A phenylalanine at the end of a helix, just ahead of a short glycine-methionine-proline loop, marks the site studied here on an ArsR/SmtB family transcription factor from Bacillaceae. The binder is an antibody Fv. All structures and binding effects described are computed, not measured.

Target sequence: MYMQIERFNDGAEVLKVLAHPTRIALVNFMIEKGPVNVTTLYEAFGMPQSTISQHLSRLKSVKIVSGTRRGLEIYYEVKDKRVENILNAVVSA

Starting design: VH: EVQLQQSGPELVKPGASVKISCKASGYTFTKYALHWVKQSHGKSLEWVGYTAPKVGFIGYNQKFKSKATLTLDNSSRTAYMELRSLTSEDSAVYYCVRTNRRKGTVYLAYWGQGTTLTVSS VL: DIKMTQSPSSMYASLGERVTITCKASQGINNELSWFQQKPGKSPKTLIYRASYLDDGVPSRFSGSGSGQDYSLTISSLEYEDMGIYYCLQNYDDPLTFGAGTKLELK

The predicted pose of the binder on its target:
């Protein structure tokens, strides 16, 4: 009897995307601060808006974050409830 | 006027550690990231890493992650880079650099005067 | 890592000449490219950010252009004080990486 490995595909993709220190830091910031726009993130992290948008796109592609339009801006927040638990397990001290 | 005053030249023996300082003035210290750049004689520049003081994030070039430790002291408006287990490969001029924010980007804008590190036996 | 290939490695030019230095990234960097000038014994000085914007105090004879992977710095009319080494830097993705430099010498 073979174990169906494909049942782990979703979790593996989430872990692959989180395997980047900048993306972990962004997710942690959004968990703490709630919904934020790209401008807040680029100013806080000292990175170009295009670089922040690239990381947000990666996070959005596996549904870790979602964007909501509020007027002329998009606010991002963490949507995957598992991610806070993952971060608590791997970000110790 | 934005100024970054770095500590003076260092002559050290292999295996030692050194802590280079960068004292900032002329701006609100926590508003801008500080980067560190290594320049070897006759070689291109290498990015060591940066600190984003508002969120407390530190980003390292993977090549330097085991070599360098970046810290800040907000009360003295001073950034530090500690280099450990020094070898002759670490002999270089090291710059601290403040960023600017414009046109949706962040770029290296204000360079310190550089700190020359010489590692010799 | 994004590799920045800068050319030429060195060049001679005459006063008043138009000078162009190029920088090619190993992938698209969405115009997140800076140019620096370094004179002997001095710190680098930022000339251009985001491919085409002059930093404060930079003479208008300097200009930057390009997109995607291909970028250039142009000096429209070379002056004596423009001699030195020019570097490009991508700041699109970490680690930030520099070109090897172009040494510009007076003919």
């Amino acid at each position: 009897m073979y174990m169906q490995i494909e049942r782990f595909n979703d979790g593996a993709e989430v872990l692959k995307v989180l395997a980047h220190p900048t993306r972990i830091a962004l997710v942690n910031f959004m968990i703490e601060k709630g919904p934020v726009n790209v401008t807040t993130l680029y100013e806080a992290f000292g990175m170009p808006q295009s670089t922040i948008s690239q990381h947000l796109s990666r996070l959005k592609s596996v549904k870790i974050v979602s964007g909501t339009r509020r007027g002329l801006e998009i606010y991002y927040e963490v949507k995957d409830k598992r991610v806070e638990n993952i971060l608590n397990a791997v970000v110790s001290a | 006027e934005v100024q970054l005053q770095q500590s003076g030249p260092e002559l050290v023996k292999p295996g030692a550690s050194v802590k280079i300082s960068c004292k900032a003035s002329g701006y609100t210290f926590t508003k801008y990231a500080l980067h560190w750049v290594k320049q070897s004689h006759g070689k291109s520049l290498e990015w060591v890493g940066y600190t984003a003081p508002k969120v407390g994030f530190i980003g390292y070039n993977q090549k330097f992650k085991s070599k360098a430790t970046l810290t800040l002291d907000n009360s003295s408006r001073t950034a530090y880079m500690e280099l450990r287990s020094l070898t002759s490969e670490d002999s270089a001029v090291y710059y601290c650099v403040r960023t600017n924010r414009r046109k949706g980007t962040v770029y290296l804008a204000y360079w310190g005067q550089g700190t020359t590190l010489t590692v010799s036996s | 890592d994004i590799k920045m290939t800068q050319s030429p490695s060195s060049m001679y030019a005459s006063l008043g000449e138009r000078v162009t230095i190029t920088c090619k990234a190993s992938q698209g960097i969405n115009n997140e490219l800076s140019w620096f000038q370094q004179k002997p014994g001095k710190s680098p000085k930022t000339l251009i950010y985001r491919a085409s914007y002059l930093d404060d105090g930079v003479p208008s004879r300097f200009s930057g252009s390009g997109s995607g992977q291909d970028y250039s710095l142009t000096i429209s009319s070379l002056e004596y004080e423009d001699m030195g080494i020019y570097y490009c830097l991508q700041n699109y993705d970490d680690p930030l990486t520099f070109g090897a430099g172009t040494k510009l010498e007076l003919k």

Numbering runs sequentially along each chain and follows no antibody scheme. At the start, CDR-H2 surrounds that phenylalanine, target F45, while CDR-H3 lies along target Y42 to Q49 and the light chain meets target P48 to Q54. Each round is compared with the incumbent, the best design so far.

In round 1, heavy G104K is predicted to boost affinity and enters the incumbent. This CDR-H3 position keeps its backbone-to-backbone hydrogen bond with target Q49, and the lysine now also rests against that residue. The gain may come from this packing, which glycine has no side chain to supply.

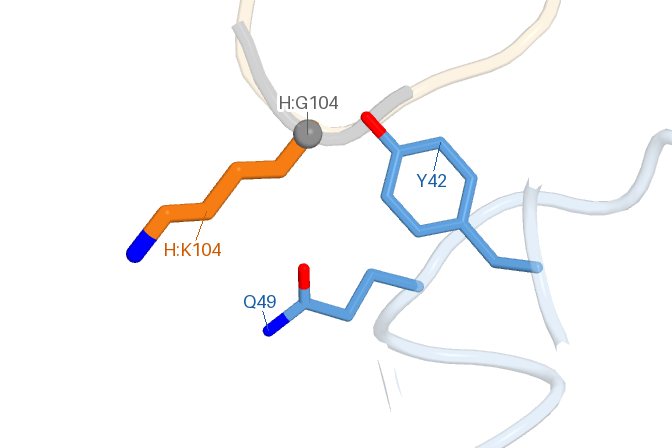
Heavy G104K beside target Y42 and Q49, with the old residue in gray, the new side chain in orange and the target residues in blue. Dashes in these pictures mark polar contacts in a single prediction; the text goes by what most predictions agree on, which may be fewer bonds.

With light D94F in place in round 2, predicted binding is about the same, and the incumbent stands. The CDR-L3 aspartate only grazes target T22 and M47. Phenylalanine settles against M47, but this nonpolar contact brings no evident benefit.

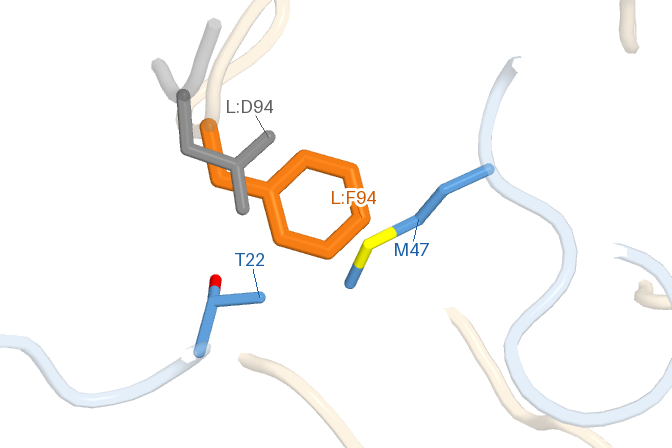
Light D94F with target T22 and M47.

The heavy V106N substitution in round 3 enhances modelled affinity and is carried forward. Valine at this CDR-H3 position lies against target Y42, G46 and M47. Asparagine still covers G46 and M47 and donates or accepts hydrogen bonds at the backbone of Y42 and M47, suggesting that a small amide suits the main chain exposed here. Nearby, heavy R101 gains a hydrogen bond to the target E43 backbone, and heavy T105 comes to rest on target P48.

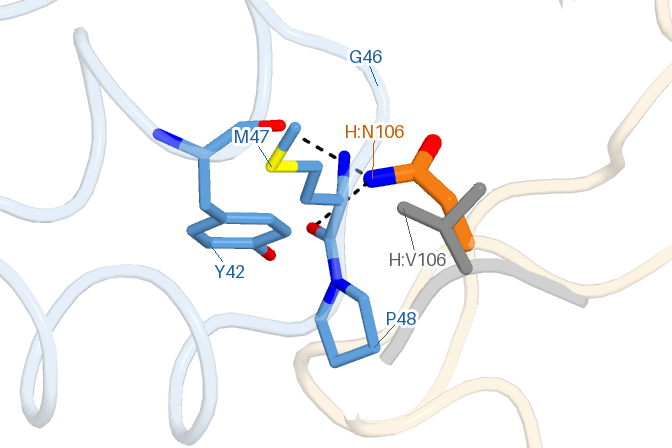
Heavy V106N with target Y42, G46, M47 and P48.

If round 4's pair, heavy F57W and light N30T, is tested, it is expected to come out behind the incumbent. Tryptophan in CDR-H2 meets target P21, A25 and F45, just as phenylalanine does, while threonine in CDR-L1 turns a marginal contact with target S50 into a hydrogen bond. These contacts do not explain the decline, and neither substitution is kept.

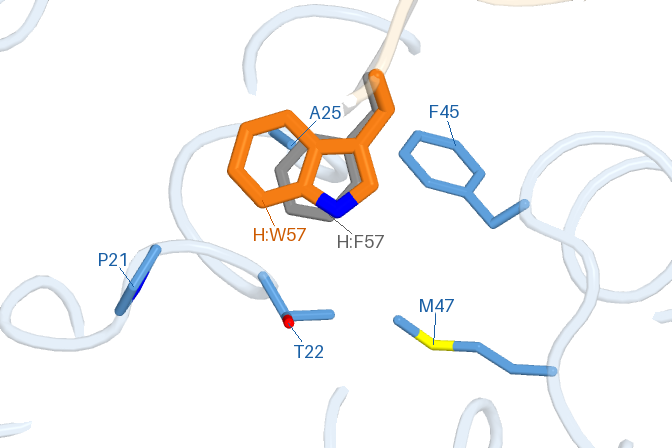
Heavy F57W with target P21, T22, A25, F45 and M47.

In round 5, heavy F57L compromises predicted affinity and is dropped. Leucine still reaches target F45 but loses P21 and A25, so the aromatic ring appears to span a nonpolar patch that the smaller side chain cannot.

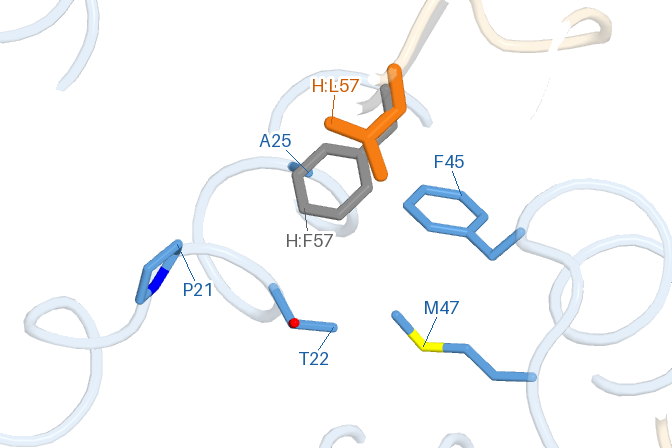
Heavy F57L with target P21, T22, A25, F45 and M47.

With heavy T105K in round 6, the binder is expected to bind far worse. The incumbent's CDR-H3 threonine sits against target P48, where a long, charged side chain may fit poorly. The variant cannot be placed reliably on the target, so this explanation is tentative.

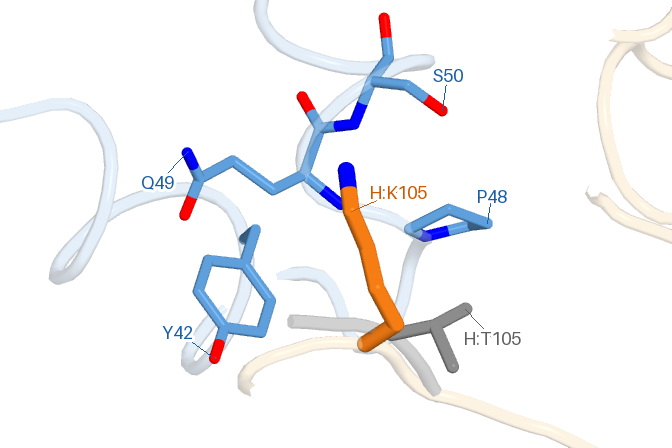
Heavy T105K, laid onto the earlier design's pose, with target Y42, P48, Q49 and S50.

The heavy N106F substitution in round 7 sharply reduces computed affinity. No dependable binding geometry emerges, but a phenyl ring cannot reproduce the asparagine's hydrogen bonds to the backbone of target Y42 and M47, and it may also be too bulky.

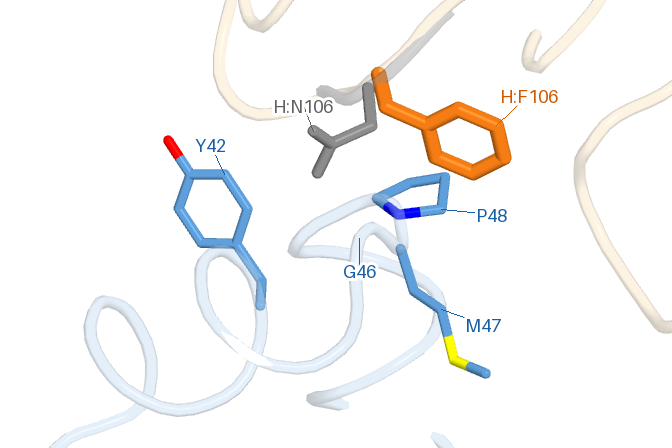
Heavy N106F with target Y42, G46, M47 and P48.

Heavy V55I, in round 8, is predicted to come out level with the incumbent, which keeps its valine. Both CDR-H2 side chains contact target F29, A44 and F45. This hydrophobic patch seems to accept the extra carbon without rewarding it.

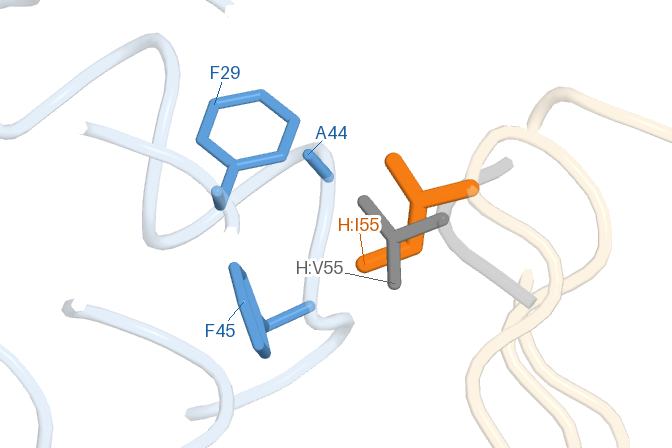
Heavy V55I with target F29, A44 and F45.

In round 9, heavy A33V and light N30Q together leave predicted affinity about unchanged and are not retained. Valine in CDR-H1 closes on target G46, which alanine only brushes, while glutamine remains at the fringe of target S50, as asparagine does. The closer approach to G46 yields no net advantage in this pairing.

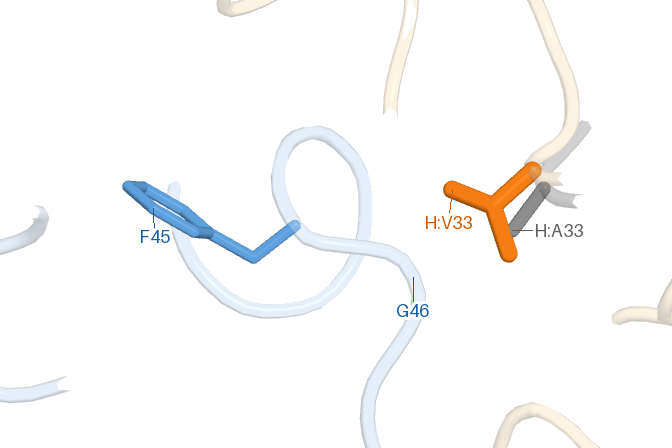
Heavy A33V with target F45 and G46.

With heavy N106R in round 10, modelled binding is far weaker. The variant's placement is uncertain, leaving its contacts unknown. Arginine can donate hydrogen bonds, but it is probably too long to use the target Y42 and M47 backbone as asparagine does.

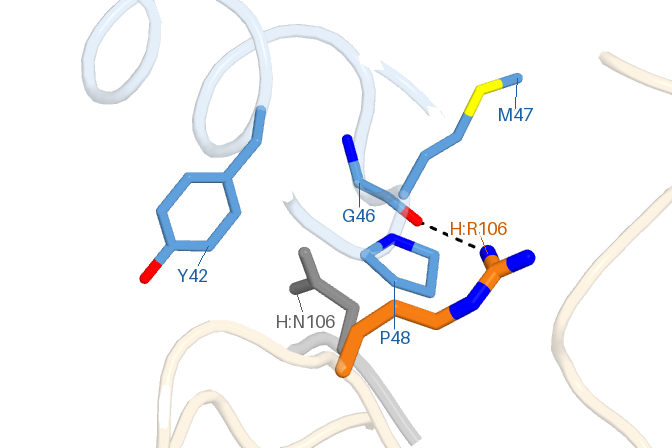
Heavy N106R with target Y42, G46, M47 and P48.

The heavy R101H substitution in round 11 greatly reduces predicted affinity. The CDR-H3 arginine lies along target Y42 and E43 and hydrogen-bonds to the E43 backbone, whereas the shorter histidine keeps only the packing against E43. Target S50 also loses its hydrogen bond with light E32 and its packing with light Y92, which suggests that the arginine helps seat the whole Fv.

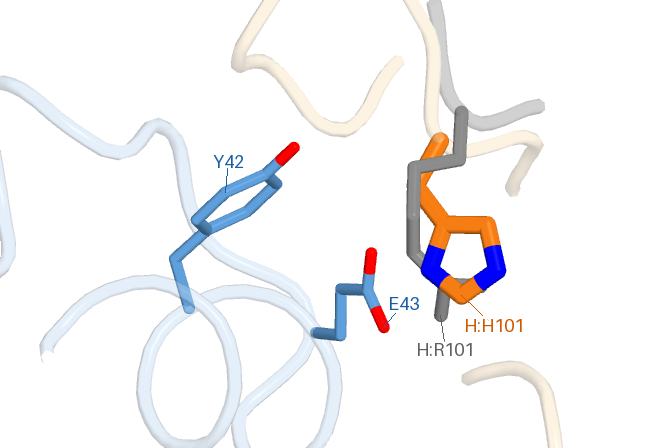
Heavy R101H with target Y42 and E43.

If heavy Y50M and light Y92F, paired in round 12, are tested, they are expected to come out ahead of the incumbent, and both are carried forward. Methionine in CDR-H2 gives up the tyrosine's hydrogen bond to the target F45 backbone but stays against target M47, which heavy F57 now also reaches. Phenylalanine in CDR-L3 retains the contact with target S50 and the hydrogen bond from its own backbone to T51, and adds packing against T51 and Q54. A closer nonpolar fit may outweigh the lost bond, though neither substitution can be credited alone.

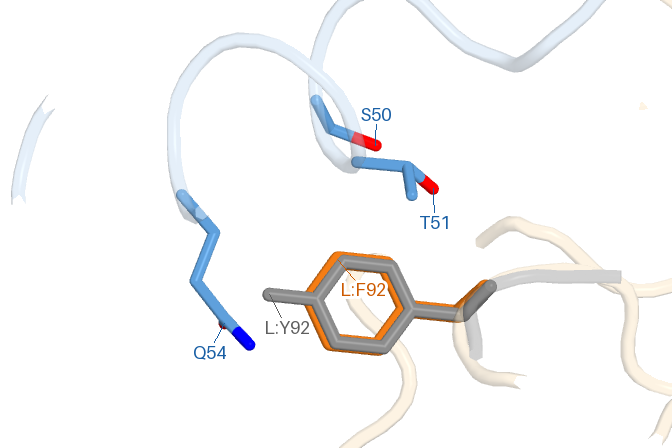
Light Y92F with target S50, T51 and Q54.

In round 13, heavy N106Y severely compromises computed affinity. Tyrosine spreads over target Y42, E43, G46 and M47 but forfeits the asparagine's hydrogen bonds to the backbone. Heavy R101 exchanges its bond to the target E43 backbone for a salt bridge with E43 and a hydrogen bond to Y42. The new contacts apparently cannot replace a compact amide fitted against the main chain.

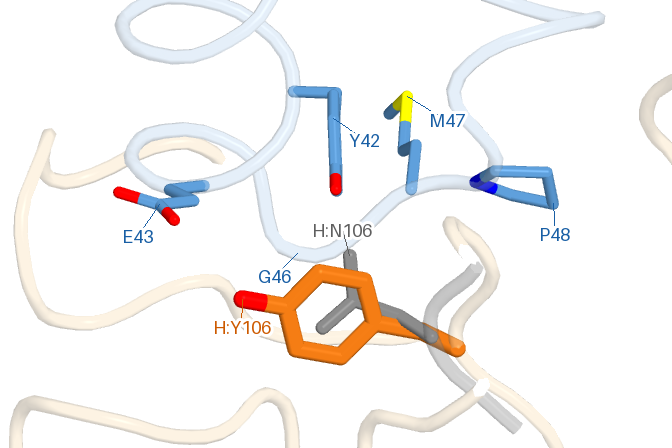
Heavy N106Y with target Y42, E43, G46, M47 and P48.

With heavy K104L and light E32M in round 14, the binder is predicted to bind far worse. In the incumbent, the lysine lies against target Q49, and the CDR-L1 glutamate contacts target P48 and hydrogen-bonds to S50. Methionine is a poor replacement for that acceptor, but the variant gives no trustworthy complex, and either substitution could be responsible.

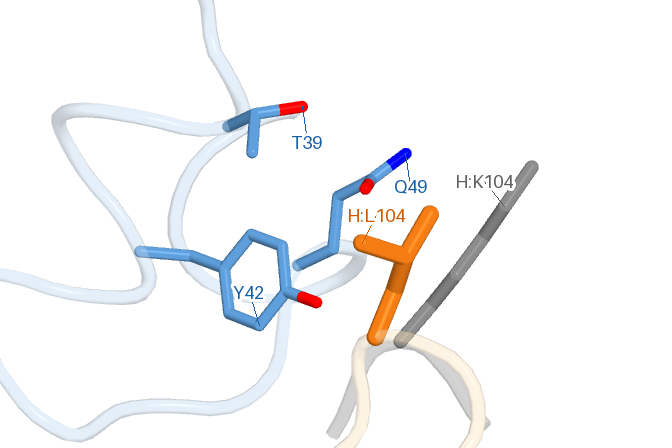
Heavy K104L, laid onto the earlier design's pose, with target T39, Y42 and Q49.

The heavy T99V substitution in round 15 is roughly neutral for modelled affinity and is not adopted. Both of these similarly shaped CDR-H3 residues only skim target G46, so the hydroxyl probably contributes little to the interface.

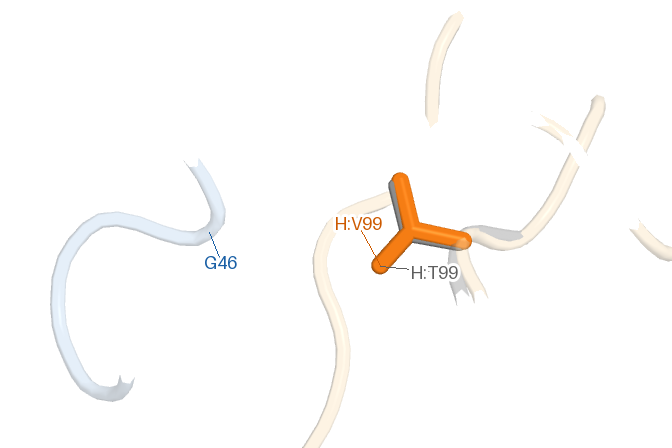
Heavy T99V with target G46.

Heavy V55T with heavy K104L, in round 16, is expected to fall far behind the incumbent, and its bound arrangement is unresolved. Threonine would bring a hydroxyl to the nonpolar patch of target F29, A44 and F45, while leucine replaces the lysine at target Q49. Heavy K104L is shared with round 14, which makes it a suspect, but it is not examined alone.

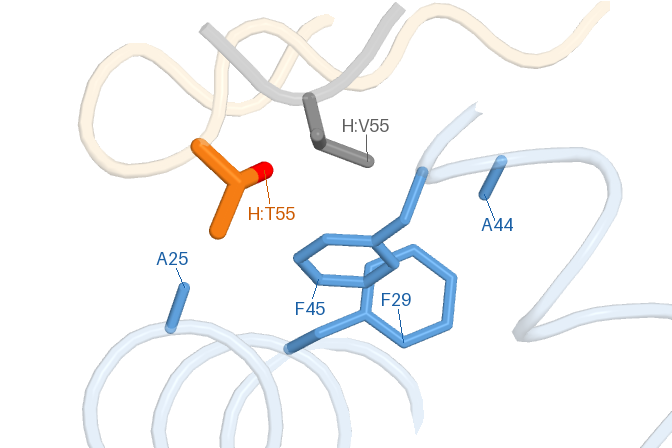
Heavy V55T with target A25, F29, A44 and F45.

In round 17, heavy F57L and light F92Y strongly compromise predicted affinity, and the incumbent stands. Leucine holds target F45 but loses T22, A25 and M47. The restored tyrosine keeps its backbone hydrogen bond to target T51 and its contact with Q54, adding a hydrogen bond there, but no longer lies against S50 or T51. Lost packing is a likely cause: round 5 implicates the leucine, while the tyrosine's share is uncertain.

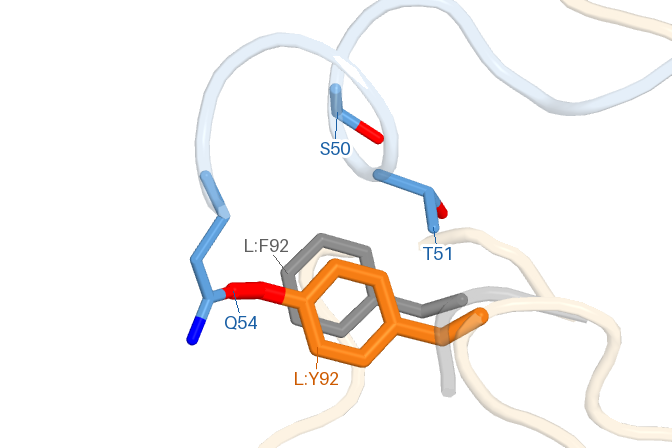
Light F92Y with target S50, T51 and Q54.

The best design overall is the one from round 12, carrying heavy Y50M, G104K and V106N with light Y92F. It is predicted to bind far better than the starting design, and its interface is modelled with confidence.

Final design: VH: EVQLQQSGPELVKPGASVKISCKASGYTFTKYALHWVKQSHGKSLEWVGMTAPKVGFIGYNQKFKSKATLTLDNSSRTAYMELRSLTSEDSAVYYCVRTNRRKKTNYLAYWGQGTTLTVSS VL: DIKMTQSPSSMYASLGERVTITCKASQGINNELSWFQQKPGKSPKTLIYRASYLDDGVPSRFSGSGSGQDYSLTISSLEYEDMGIYYCLQNFDDPLTFGAGTKLELK

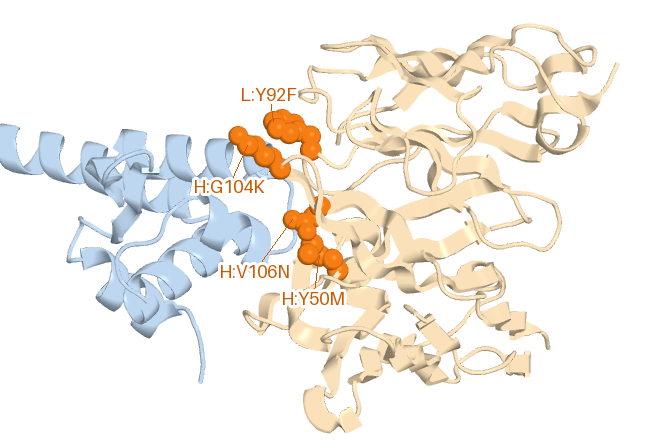
The whole final complex, with the target in pale blue, the binder in pale orange and the side chains that differ from the start as orange spheres.

The predictions favor a binder that meets the target's backbone from Y42 to Q49 with well-placed hydrogen bonds. In CDR-H3, this means a compact asparagine at heavy 106, a long arginine at heavy 101 reaching target Y42 and E43, threonine at heavy 105 against target P48, and lysine at heavy 104 along target Q49.

On either side, they favor nonpolar packing. The patch around target F45 and M47 takes phenylalanine at heavy 57 and valine or isoleucine at heavy 55. Methionine at heavy 50 is favored jointly with phenylalanine at light 92, which covers target S50, T51 and Q54, while light E32 supplies a hydrogen bond to S50.

The predictions argue against large side chains at heavy 106, histidine at heavy 101, lysine at heavy 105 and leucine at heavy 57. Heavy F57W, V55T and K104L and light N30T and E32M are disfavored only as members of pairs. Extra nonpolar contact at the rim, at light 94 or heavy 33, shows no computed benefit in the variants tried.